# Editing a nanobody against an Ammoniphilus GAF domain-containing protein

The target is a GAF domain-containing protein from Ammoniphilus: MSMAADIVTLELIAAVHQVTEVDQTTYDHLVHRLQNQVAHFDWVGIYLLDSLNEYDLKASSGDQMPESIARKAILQVPITSSCEEVLGRITVTSKTAIAFDESDYTSLEALAYEIGKKVEQSLKNHQ

The starting nanobody, numbered sequentially rather than by an antibody scheme: QVQLVESGGGLVQAGGSLRLSCTASGYSISTFTLAWYRQAPGKERELVAAIGPSGRTYYADSVKGRFTISRDNTKNTVSLQMDSLKPEDTAVYYCNAKDVLSPSDKLETFWGQGTQVTVSS

Predicted complex (target, then binder):
């Protein structure tokens, strides 16, 4: 049951707004806060695309993503630029089947959108 | 394997309208970001419009207010309504789909073969 996903993500959006660039410390904070404070978020990972369009794991709330036998549900949202270019994704898994609702999706999507704006700005600043 | 087929291109006078359609086969597009790109001769391909799986849209500045992107997941189609067409809109228009919600290690991207739009003065 997601009782706090929208509140947790609003707090994390505020944290993302406070940084000039999203660095490793920020990615680690985001994944650990989501996993710790949303009861059915059992594993959280943030990925960025590399130059070969392969997803590179930047941070996770535990070890590797649980194998499909161990996880019952998965929720993913893209991290996108202002023009809907894919920059990465946020992946959440749960040991509970049918764990995720629309509020979980929309909350994570909002967070991913704000991360995407910062990643896009960082790319422009280092050109 | 997703295959994309564009239709609706053609010759139209300036100020006219066309509706492009792109139908996917193989798999549902519900998890995809869908887009239209265009390429005029001698120019780089450029993004015209995009629509994400949740319905969030983007438009290039040159087409805002004139073009409308839409999707119909039940018909597995994405469309581009193009109004108030200008000669500068003349290009080959390409349908693009990216499977953004797949758990795959790699972003799967698919392109159509393109459809010609020609806008005469």
């Amino acid at each position: 049951m997601s009782m706090a996903a929208d509140i947790v993500t609003l707090e994390l959006i505020a944290a993302v707004h406070q940084v000039t660039e999203v660095d490793q410390t920020t990615y680690d904070h985001l994944v650990h806060r989501l996993q710790n404070q949303v009861a059915h978020f059992d594993w959280v990972g943030i990925y960025l695309l590399d130059s070969l369009n392969e997803y590179d794991l930047k941070a996770s709330s535990g070890d590797q993503m649980p194998e499909s036998i161990a996880r019952k549900a998965i929720l993913q949202v893209p991290i996108t630029s202002s023009c809907e270019e894919v920059l990465g994704r946020i992946t959440v898994t749960s040991k509970t089947a049918i764990a995720f609702d629309e509020s979980d999706y929309t909350s994570l999507e909002a967070l991913a959108y704000e991360i995407g704006k910062k990643v896009e700005q960082s790319l422009k600043n280092h050109q | 394997q997703v295959q994309l087929v564009e239709s609706g291109g053609g010759l139209v006078q300036a100020g006219g309208s066309l509706r492009l359609s792109c139908t996917a086969s193989g798999y549902s597009i519900s998890t995809f970001t869908l887009a239209w790109y265009r390429q005029a001769p001698g120019k780089e391909r450029e993004l015209v419009a995009a629509i994400g799986p949740s319905g969030r849209t983007y438009y290039a500045d040159s087409v805002k207010g004139r073009f409308t992107i839409s999707r119909d997941n039940t018909k597995n189609t994405v469309s581009l309504q193009m109004d108030s067409l200008k000669p500068e809109d003349t290009a080959v228009y390409y349908c693009n789909a990216k499977d953004v919600l797949s758990p795959s290690d790699k972003l799967e991207t698919f392109w159509g073969q393109g459809t010609q739009v020609t806008v005469s003065s």

All structures and changes in binding here are predictions, not measurements.

## 1. Positions 54 and 58

Nanobody Ser54 hydrogen-bonds to target Glu109, and nanobody Tyr58 rests against target Cys83. What do p.Ser54Ala and p.Tyr58Leu do to this part of CDR2?

Result: The variant is expected to be a much weaker binder, with no reliable placement on the target. Losing the serine hydroxyl, the aromatic ring or both may be responsible.

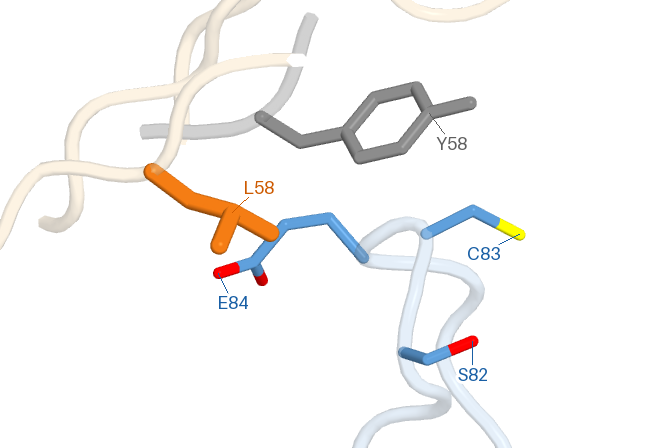
p.Tyr58Leu near target Cys83 and Glu84, with the old side chain gray, the new one orange and target residues blue. These views use one predicted model apiece and draw its polar contacts as dashes; a bond that most other predictions lack is treated as absent in the text.

## 2. Positions 50 and 104

Ala50 sits against target Glu84, while Ser104 makes a backbone hydrogen bond to target Arg89. How do the large rings of p.Ala50Tyr and p.Ser104Trp fare?

Result: They are expected to reduce affinity sharply, and the binding geometry becomes uncertain. Either ring could crowd a site suited to a small residue.

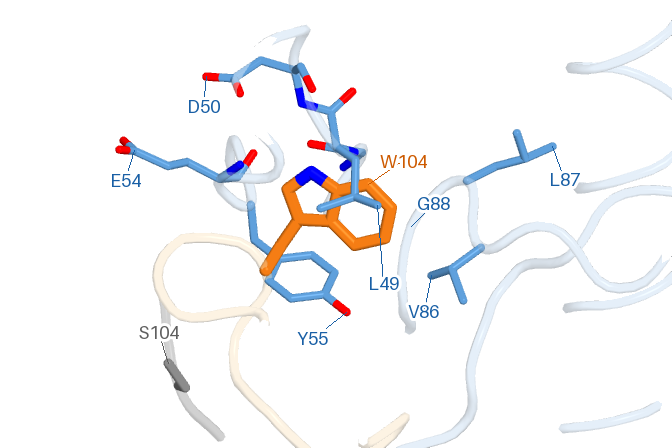
p.Ser104Trp overlaid on the parent's pose, near target Leu49, Tyr55 and Val86.

## 3. Positions 33, 58 and 100

Thr33 grazes target Glu84, Tyr58 contacts target Cys83, and Val100 lies against target Pro78 and Val86. What follows from p.Thr33His, p.Tyr58Val and p.Val100Phe?

Result: The combination is predicted to be very harmful, leaving no dependable model of the complex. Phenylalanine may overfill the space valine occupied, though the other edits could matter as much.

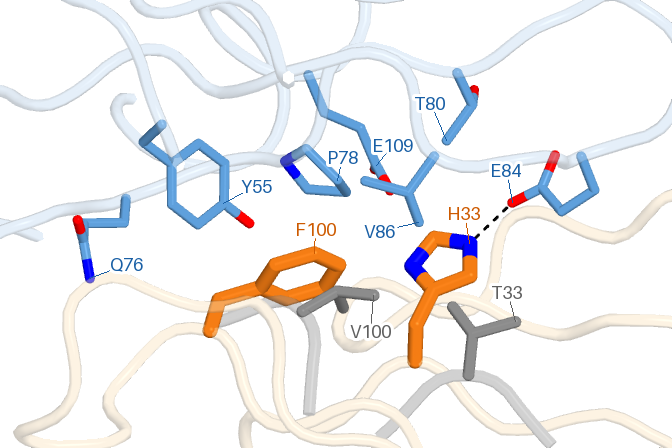
p.Val100Phe and p.Thr33His near target Pro78, Glu84 and Val86.

## 4. Positions 54 and 98

Ser54 bonds to target Glu109, and Lys98 only brushes target Val86. What happens when p.Ser54Asp and p.Lys98Asp make both acidic?

Result: Expect a far weaker binder, whose position on the target is unresolved. Added negative charge plausibly clashes with a surface carrying Glu84 and Glu109.

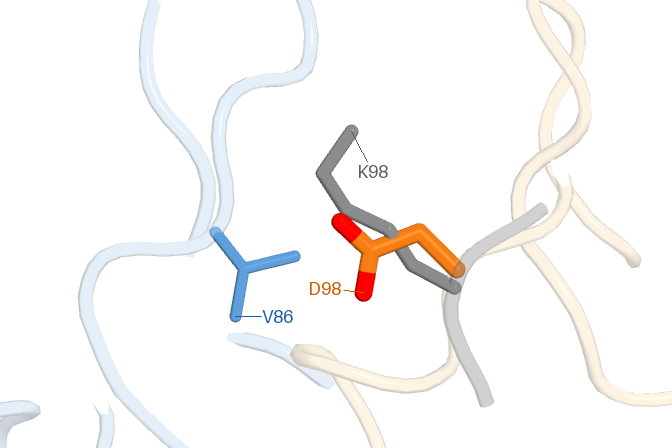
p.Lys98Asp overlaid on the parent's pose, beside target Val86.

## 5. Positions 33, 101 and 103

Thr33 skims target Glu84, Leu101 makes a backbone hydrogen bond to target Gln76, and Pro103 lightly touches target Gln76 and Arg89. What comes of p.Thr33Asn, p.Leu101Tyr and p.Pro103Ile?

Result: The edits are predicted to be harmless but no real help, so the parent sequence, the best design so far, stays. Asn33 bonds to the target's Glu84 backbone. Tyr101 keeps its backbone bond, lies against target Gln76, Pro78 and Tyr105, and hydrogen-bonds to that tyrosine. Ile103 reaches target Ile74. These contacts do not explain the lack of gain.

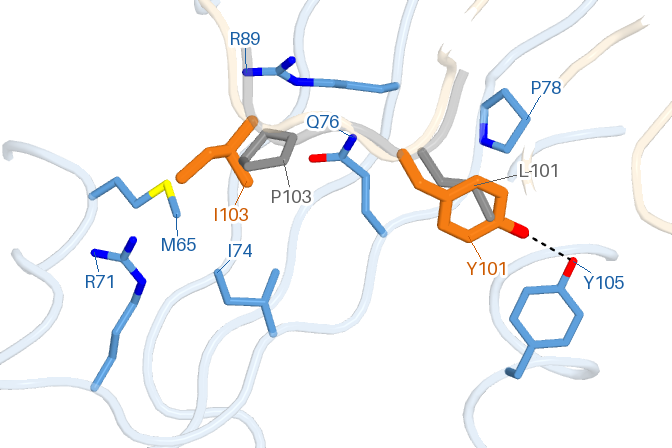
p.Leu101Tyr and p.Pro103Ile near target Ile74, Gln76, Pro78 and Tyr105.

## 6. Positions 52, 56 and 106

Gly52 just meets target Glu84, Arg56 lies against target Glu84 and Tyr113, and Lys106 contacts target Glu54. How does binding respond to p.Gly52Lys, p.Arg56Tyr and p.Lys106Phe?

Result: These edits are expected to reduce affinity greatly, and no convincing complex emerges. Removing positive charges beside target glutamates is a likely cost, and lysine may not fit where glycine sat.

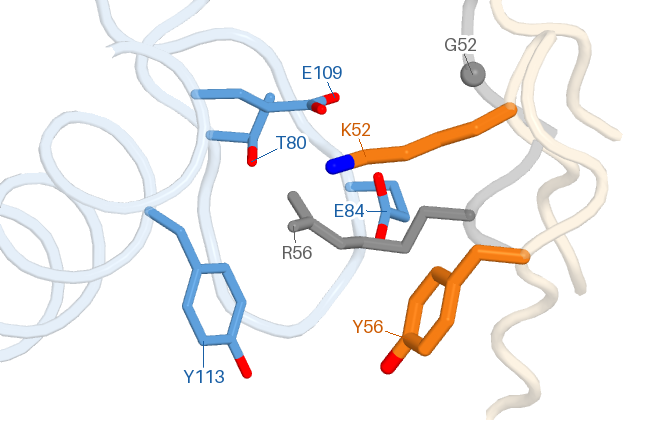
p.Arg56Tyr and p.Gly52Lys near target Glu84, Glu109 and Tyr113.

## 7. Positions 56 and 105

Arg56 touches target Glu84 and Tyr113, while Asp105 pairs backbone to backbone with target Tyr55. What is the effect of p.Arg56Tyr alongside p.Asp105Gln?

Result: Again the prediction is a much weaker binder without a settled pose. Glutamine could in principle keep the backbone bond, so suspicion falls on the edit shared with variant 6, though it is never tested alone.

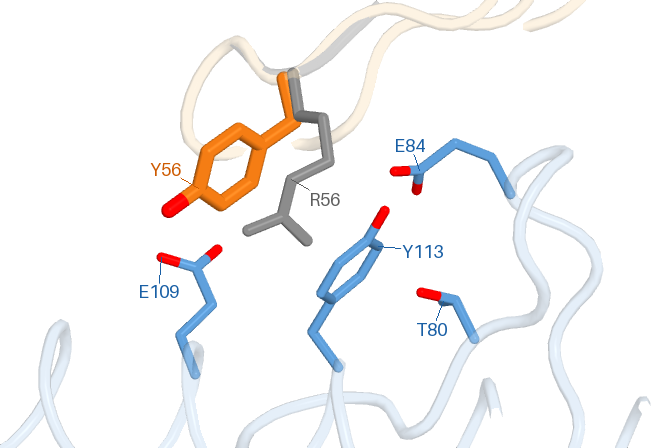
p.Arg56Tyr near target Thr80, Glu84, Glu109 and Tyr113.

## 8. Positions 33 and 56

Thr33 has slight contact with target Glu84, and Arg56 rests on that glutamate and target Tyr113. Where do the conservative edits p.Thr33Val and p.Arg56Lys lead?

Result: The pair is predicted to be harmful, although less so than the preceding variant. Val33 now presses against target Glu84, but Lys56 retains only target Tyr113. Charge alone may not replace arginine's reach and broad guanidinium group.

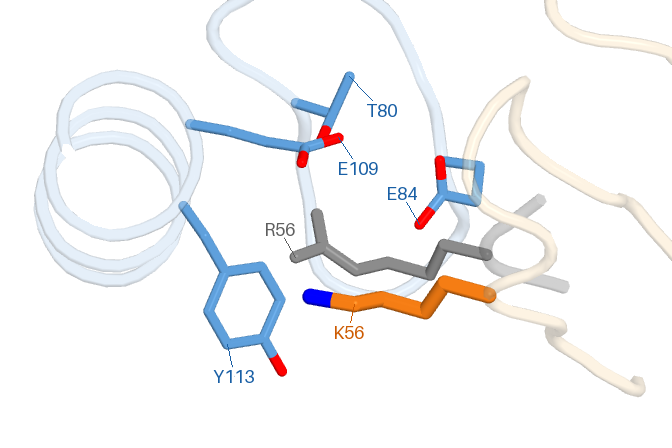
p.Arg56Lys near target Glu84, Glu109 and Tyr113.

## 9. Positions 56, 101 and 104

Arg56 contacts target Glu84 and Tyr113, while Leu101 and Ser104 make backbone hydrogen bonds to target Gln76 and Arg89, respectively. What about p.Arg56Pro, p.Leu101Ile and p.Ser104Phe?

Result: Together they are expected to reduce affinity severely, with no trustworthy docking. Proline removes the charge and constrains the backbone, and the other edits may disturb CDR3.

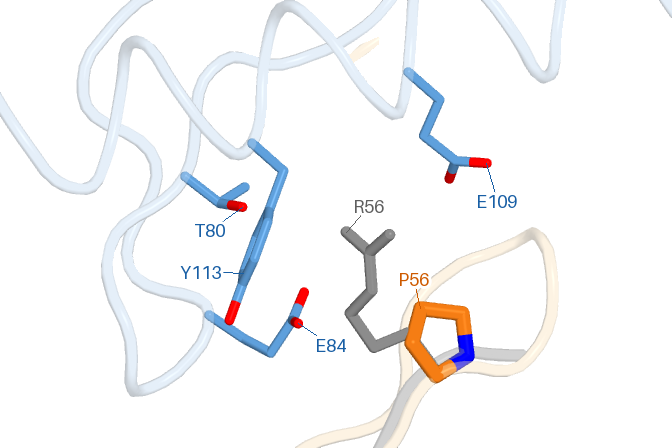
p.Arg56Pro near target Glu84, Glu109 and Tyr113.

## 10. Positions 33, 103 and 109

Thr33 grazes target Glu84, Pro103 skims target Gln76 and Arg89, and nanobody Thr109 has no lasting target contact. How do the hydrophobic edits p.Thr33Ile, p.Pro103Leu and p.Thr109Ile fare?

Result: The variant is expected to be a much stronger binder and becomes the parent sequence. Leu103 settles against target Ile74, Ile33 brushes target Thr80, Glu84 and Val86, and Ile109 just reaches target Asn53. Burying more nonpolar surface probably helps. However, variant 5 also reached Ile74 without gain, so no single edit can take the credit.

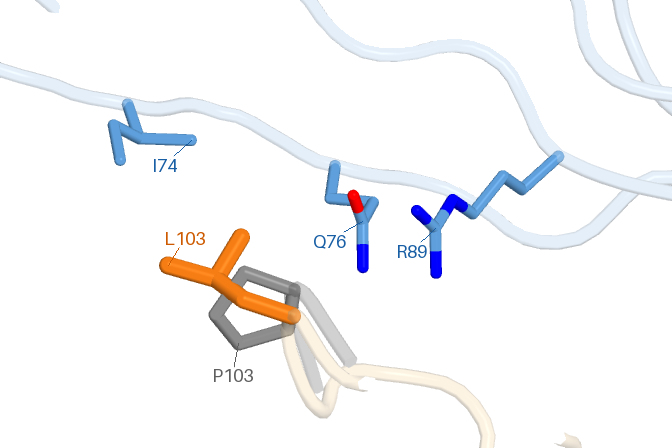
p.Pro103Leu near target Ile74, Gln76 and Arg89.

## 11. Positions 33, 54 and 105

Ile33 lightly touches target Thr80, Glu84 and Val86, Ser54 bonds to target Glu109, and Asp105 pairs with the backbone of target Tyr55. What do p.Ile33Phe, p.Ser54Thr and p.Asp105Gly bring?

Result: They are predicted to be highly harmful, and the nanobody's placement becomes unclear. Phenylalanine may be too bulky, or glycine may loosen the backbone pairing.

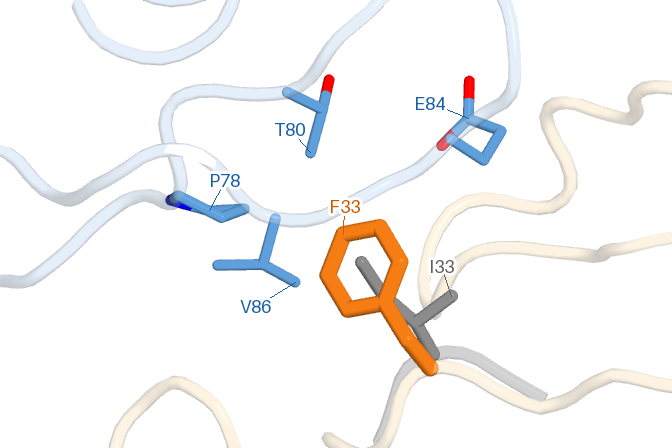
p.Ile33Phe near target Pro78, Thr80, Glu84 and Val86.

## 12. Positions 50 and 107

Ala50 adjoins target Glu84. Leu107 nestles among target Leu49, Tyr55 and Val86 and pairs with the backbone of target Asn53. What happens with p.Ala50Leu and p.Leu107Arg?

Result: A far weaker binder is expected, with no credible pose. Arginine puts charge into a hydrophobic patch, and position 50 may lack room for anything large, consistent with variant 2.

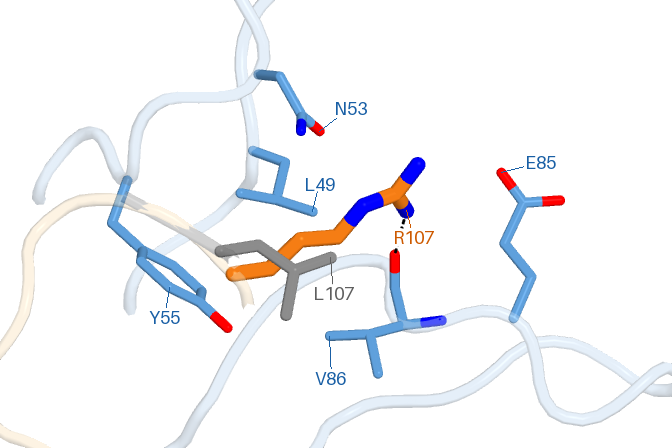
p.Leu107Arg near target Leu49, Tyr55 and Val86.

## 13. Positions 56 and 107

In this parent sequence, Arg56 forms a salt bridge with target Glu109 and leans on target Tyr113. Leu107 covers target Leu49, Tyr55 and Val86. How do p.Arg56Asn and p.Leu107Thr compare?

Result: The edits are expected to reduce affinity steeply, leaving the arrangement of the complex in doubt. Asparagine cannot form the salt bridge, and threonine probably covers the hydrophobic patch poorly.

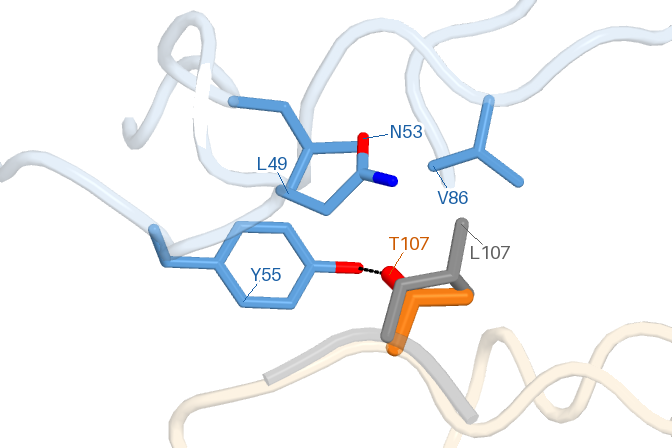
p.Leu107Thr near target Leu49, Asn53, Tyr55 and Val86.

## 14. Positions 58 and 107

Tyr58 rests on target Cys83, and Leu107 contacts target Leu49, Asn53, Tyr55 and Val86. What changes with p.Tyr58Ser and p.Leu107Ile?

Result: This variant is expected to be a weaker binder. Ser58 still touches target Cys83. Ile107 keeps the backbone bond and lies against target Leu49, Asn53 and Tyr55, but loses Val86.

Elsewhere, nanobody Leu47 leaves target Cys83, and Ser102 loses its backbone bond to target Gln76. Val100 gains one to target Tyr55, while Leu101 takes over its contact with target Pro78. The altered shapes seem to shift the whole fit.

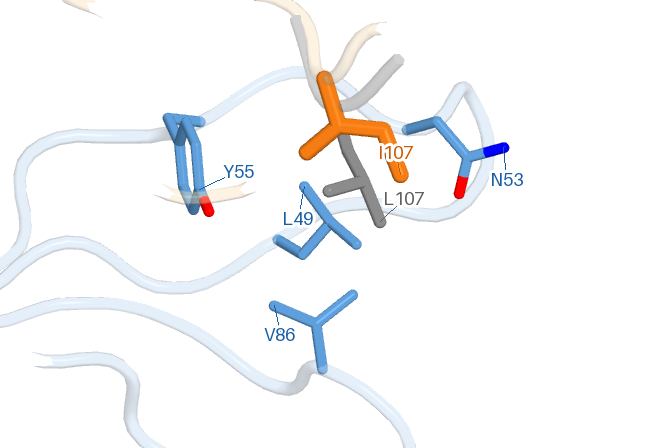
p.Leu107Ile near target Leu49, Asn53, Tyr55 and Val86.

## 15. Positions 33, 104 and 107

Ile33 skims target Thr80, Glu84 and Val86, Ser104 bonds through its backbone to target Arg89, and Leu107 fills the target's patch around Tyr55. What follows from p.Ile33Val, p.Ser104Pro and p.Leu107Asp?

Result: The set is predicted to be very harmful, and no binding mode is well supported. Burying aspartate is probably costly, and proline may distort the loop.

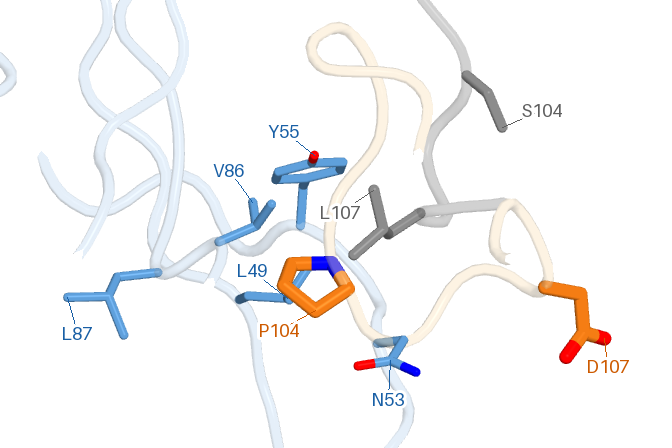
p.Leu107Asp and p.Ser104Pro overlaid on the parent's pose, near target Leu49, Tyr55 and Val86.

## 16. Positions 53 and 106

Pro53 makes glancing contact with target Tyr105, and Lys106 lies against target Glu54. What do p.Pro53Leu and p.Lys106Arg do?

Result: They are expected to enhance affinity, and both enter the parent sequence. Leu53 rests on target Pro78. Arg106 stays against target Glu54, adds a salt bridge to it and hydrogen-bonds to the backbone of target Leu52. These gains apparently outweigh the loss of the bond between nanobody Ser54 and target Glu109.

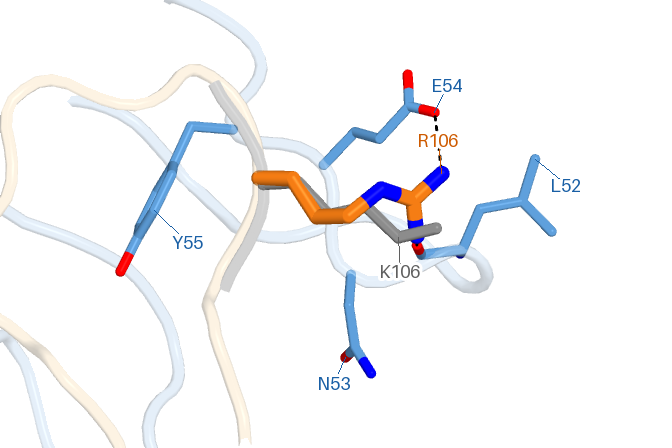
p.Lys106Arg near target Leu52, Asn53 and Glu54.

## 17. Positions 33, 54 and 56

Ile33 brushes target Thr80, Glu84 and Val86, and Ser54 now only grazes target Glu109. Arg56 forms salt bridges with target Glu84 and Glu109 and contacts target Tyr113. How do p.Ile33Gln, p.Ser54Asn and p.Arg56Ile fare?

Result: The variant is expected to be a much weaker binder. Gln33 lies against target Glu84 and bonds to its backbone, and Asn54 bonds to target Glu109. But Ile56 keeps only a faint touch on Glu84, and nanobody Leu53 leaves target Pro78. The new hydrogen bonds probably cannot make up for the lost salt bridges and packing.

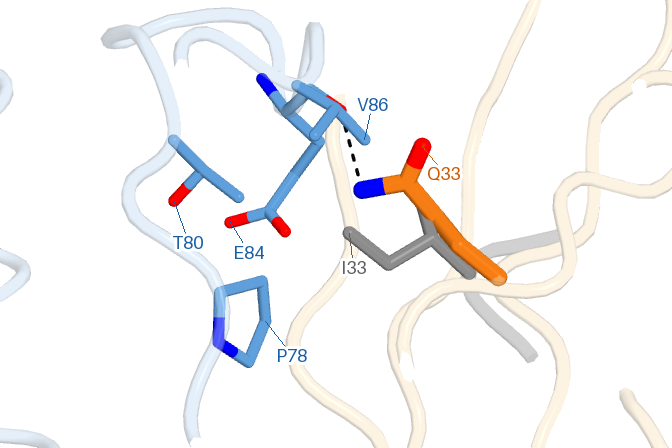
p.Ile33Gln near target Pro78, Thr80, Glu84 and Val86.

## What the predictions favor

Variant 16 is the best overall, carrying p.Thr33Ile, p.Pro53Leu, p.Pro103Leu, p.Lys106Arg and p.Thr109Ile. It is expected to bind much more strongly than the starting nanobody, and its interface is modelled with confidence.

Final sequence: QVQLVESGGGLVQAGGSLRLSCTASGYSISTFILAWYRQAPGKERELVAAIGLSGRTYYADSVKGRFTISRDNTKNTVSLQMDSLKPEDTAVYYCNAKDVLSLSDRLEIFWGQGTQVTVSS

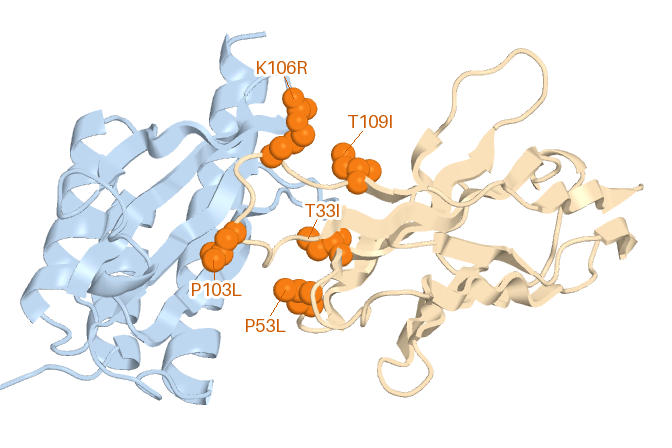
The final complex, with the target pale blue, the nanobody pale orange and side chains that differ from the start as orange spheres.

Edits always came in groups, so preferences at individual positions are inferences. The predictions favor a CDR3 whose backbone, at 101, 102, 104, 105 and 107, hydrogen-bonds to the target's strand residues Gln76, Arg89, Tyr55 and Asn53.

Around that backbone they favor medium-sized aliphatic side chains: Leu107 on target Leu49, Tyr55 and Val86, Val100 and Leu53 at target Pro78, and Leu103 on target Ile74, with isoleucines at 33 and 109. Nanobody Leu47 and Tyr58 cover target Cys83.

The target's glutamates appear to suit arginine, at 56 for Glu84 and Glu109 and at 106 for Glu54. Every variant replacing Arg56 or Leu107 is predicted to bind more weakly. The predictions also argue against bulk at 50 and 104, added acidic residues near the glutamates, and trading salt bridges or hydrophobic fit for extra hydrogen bonds.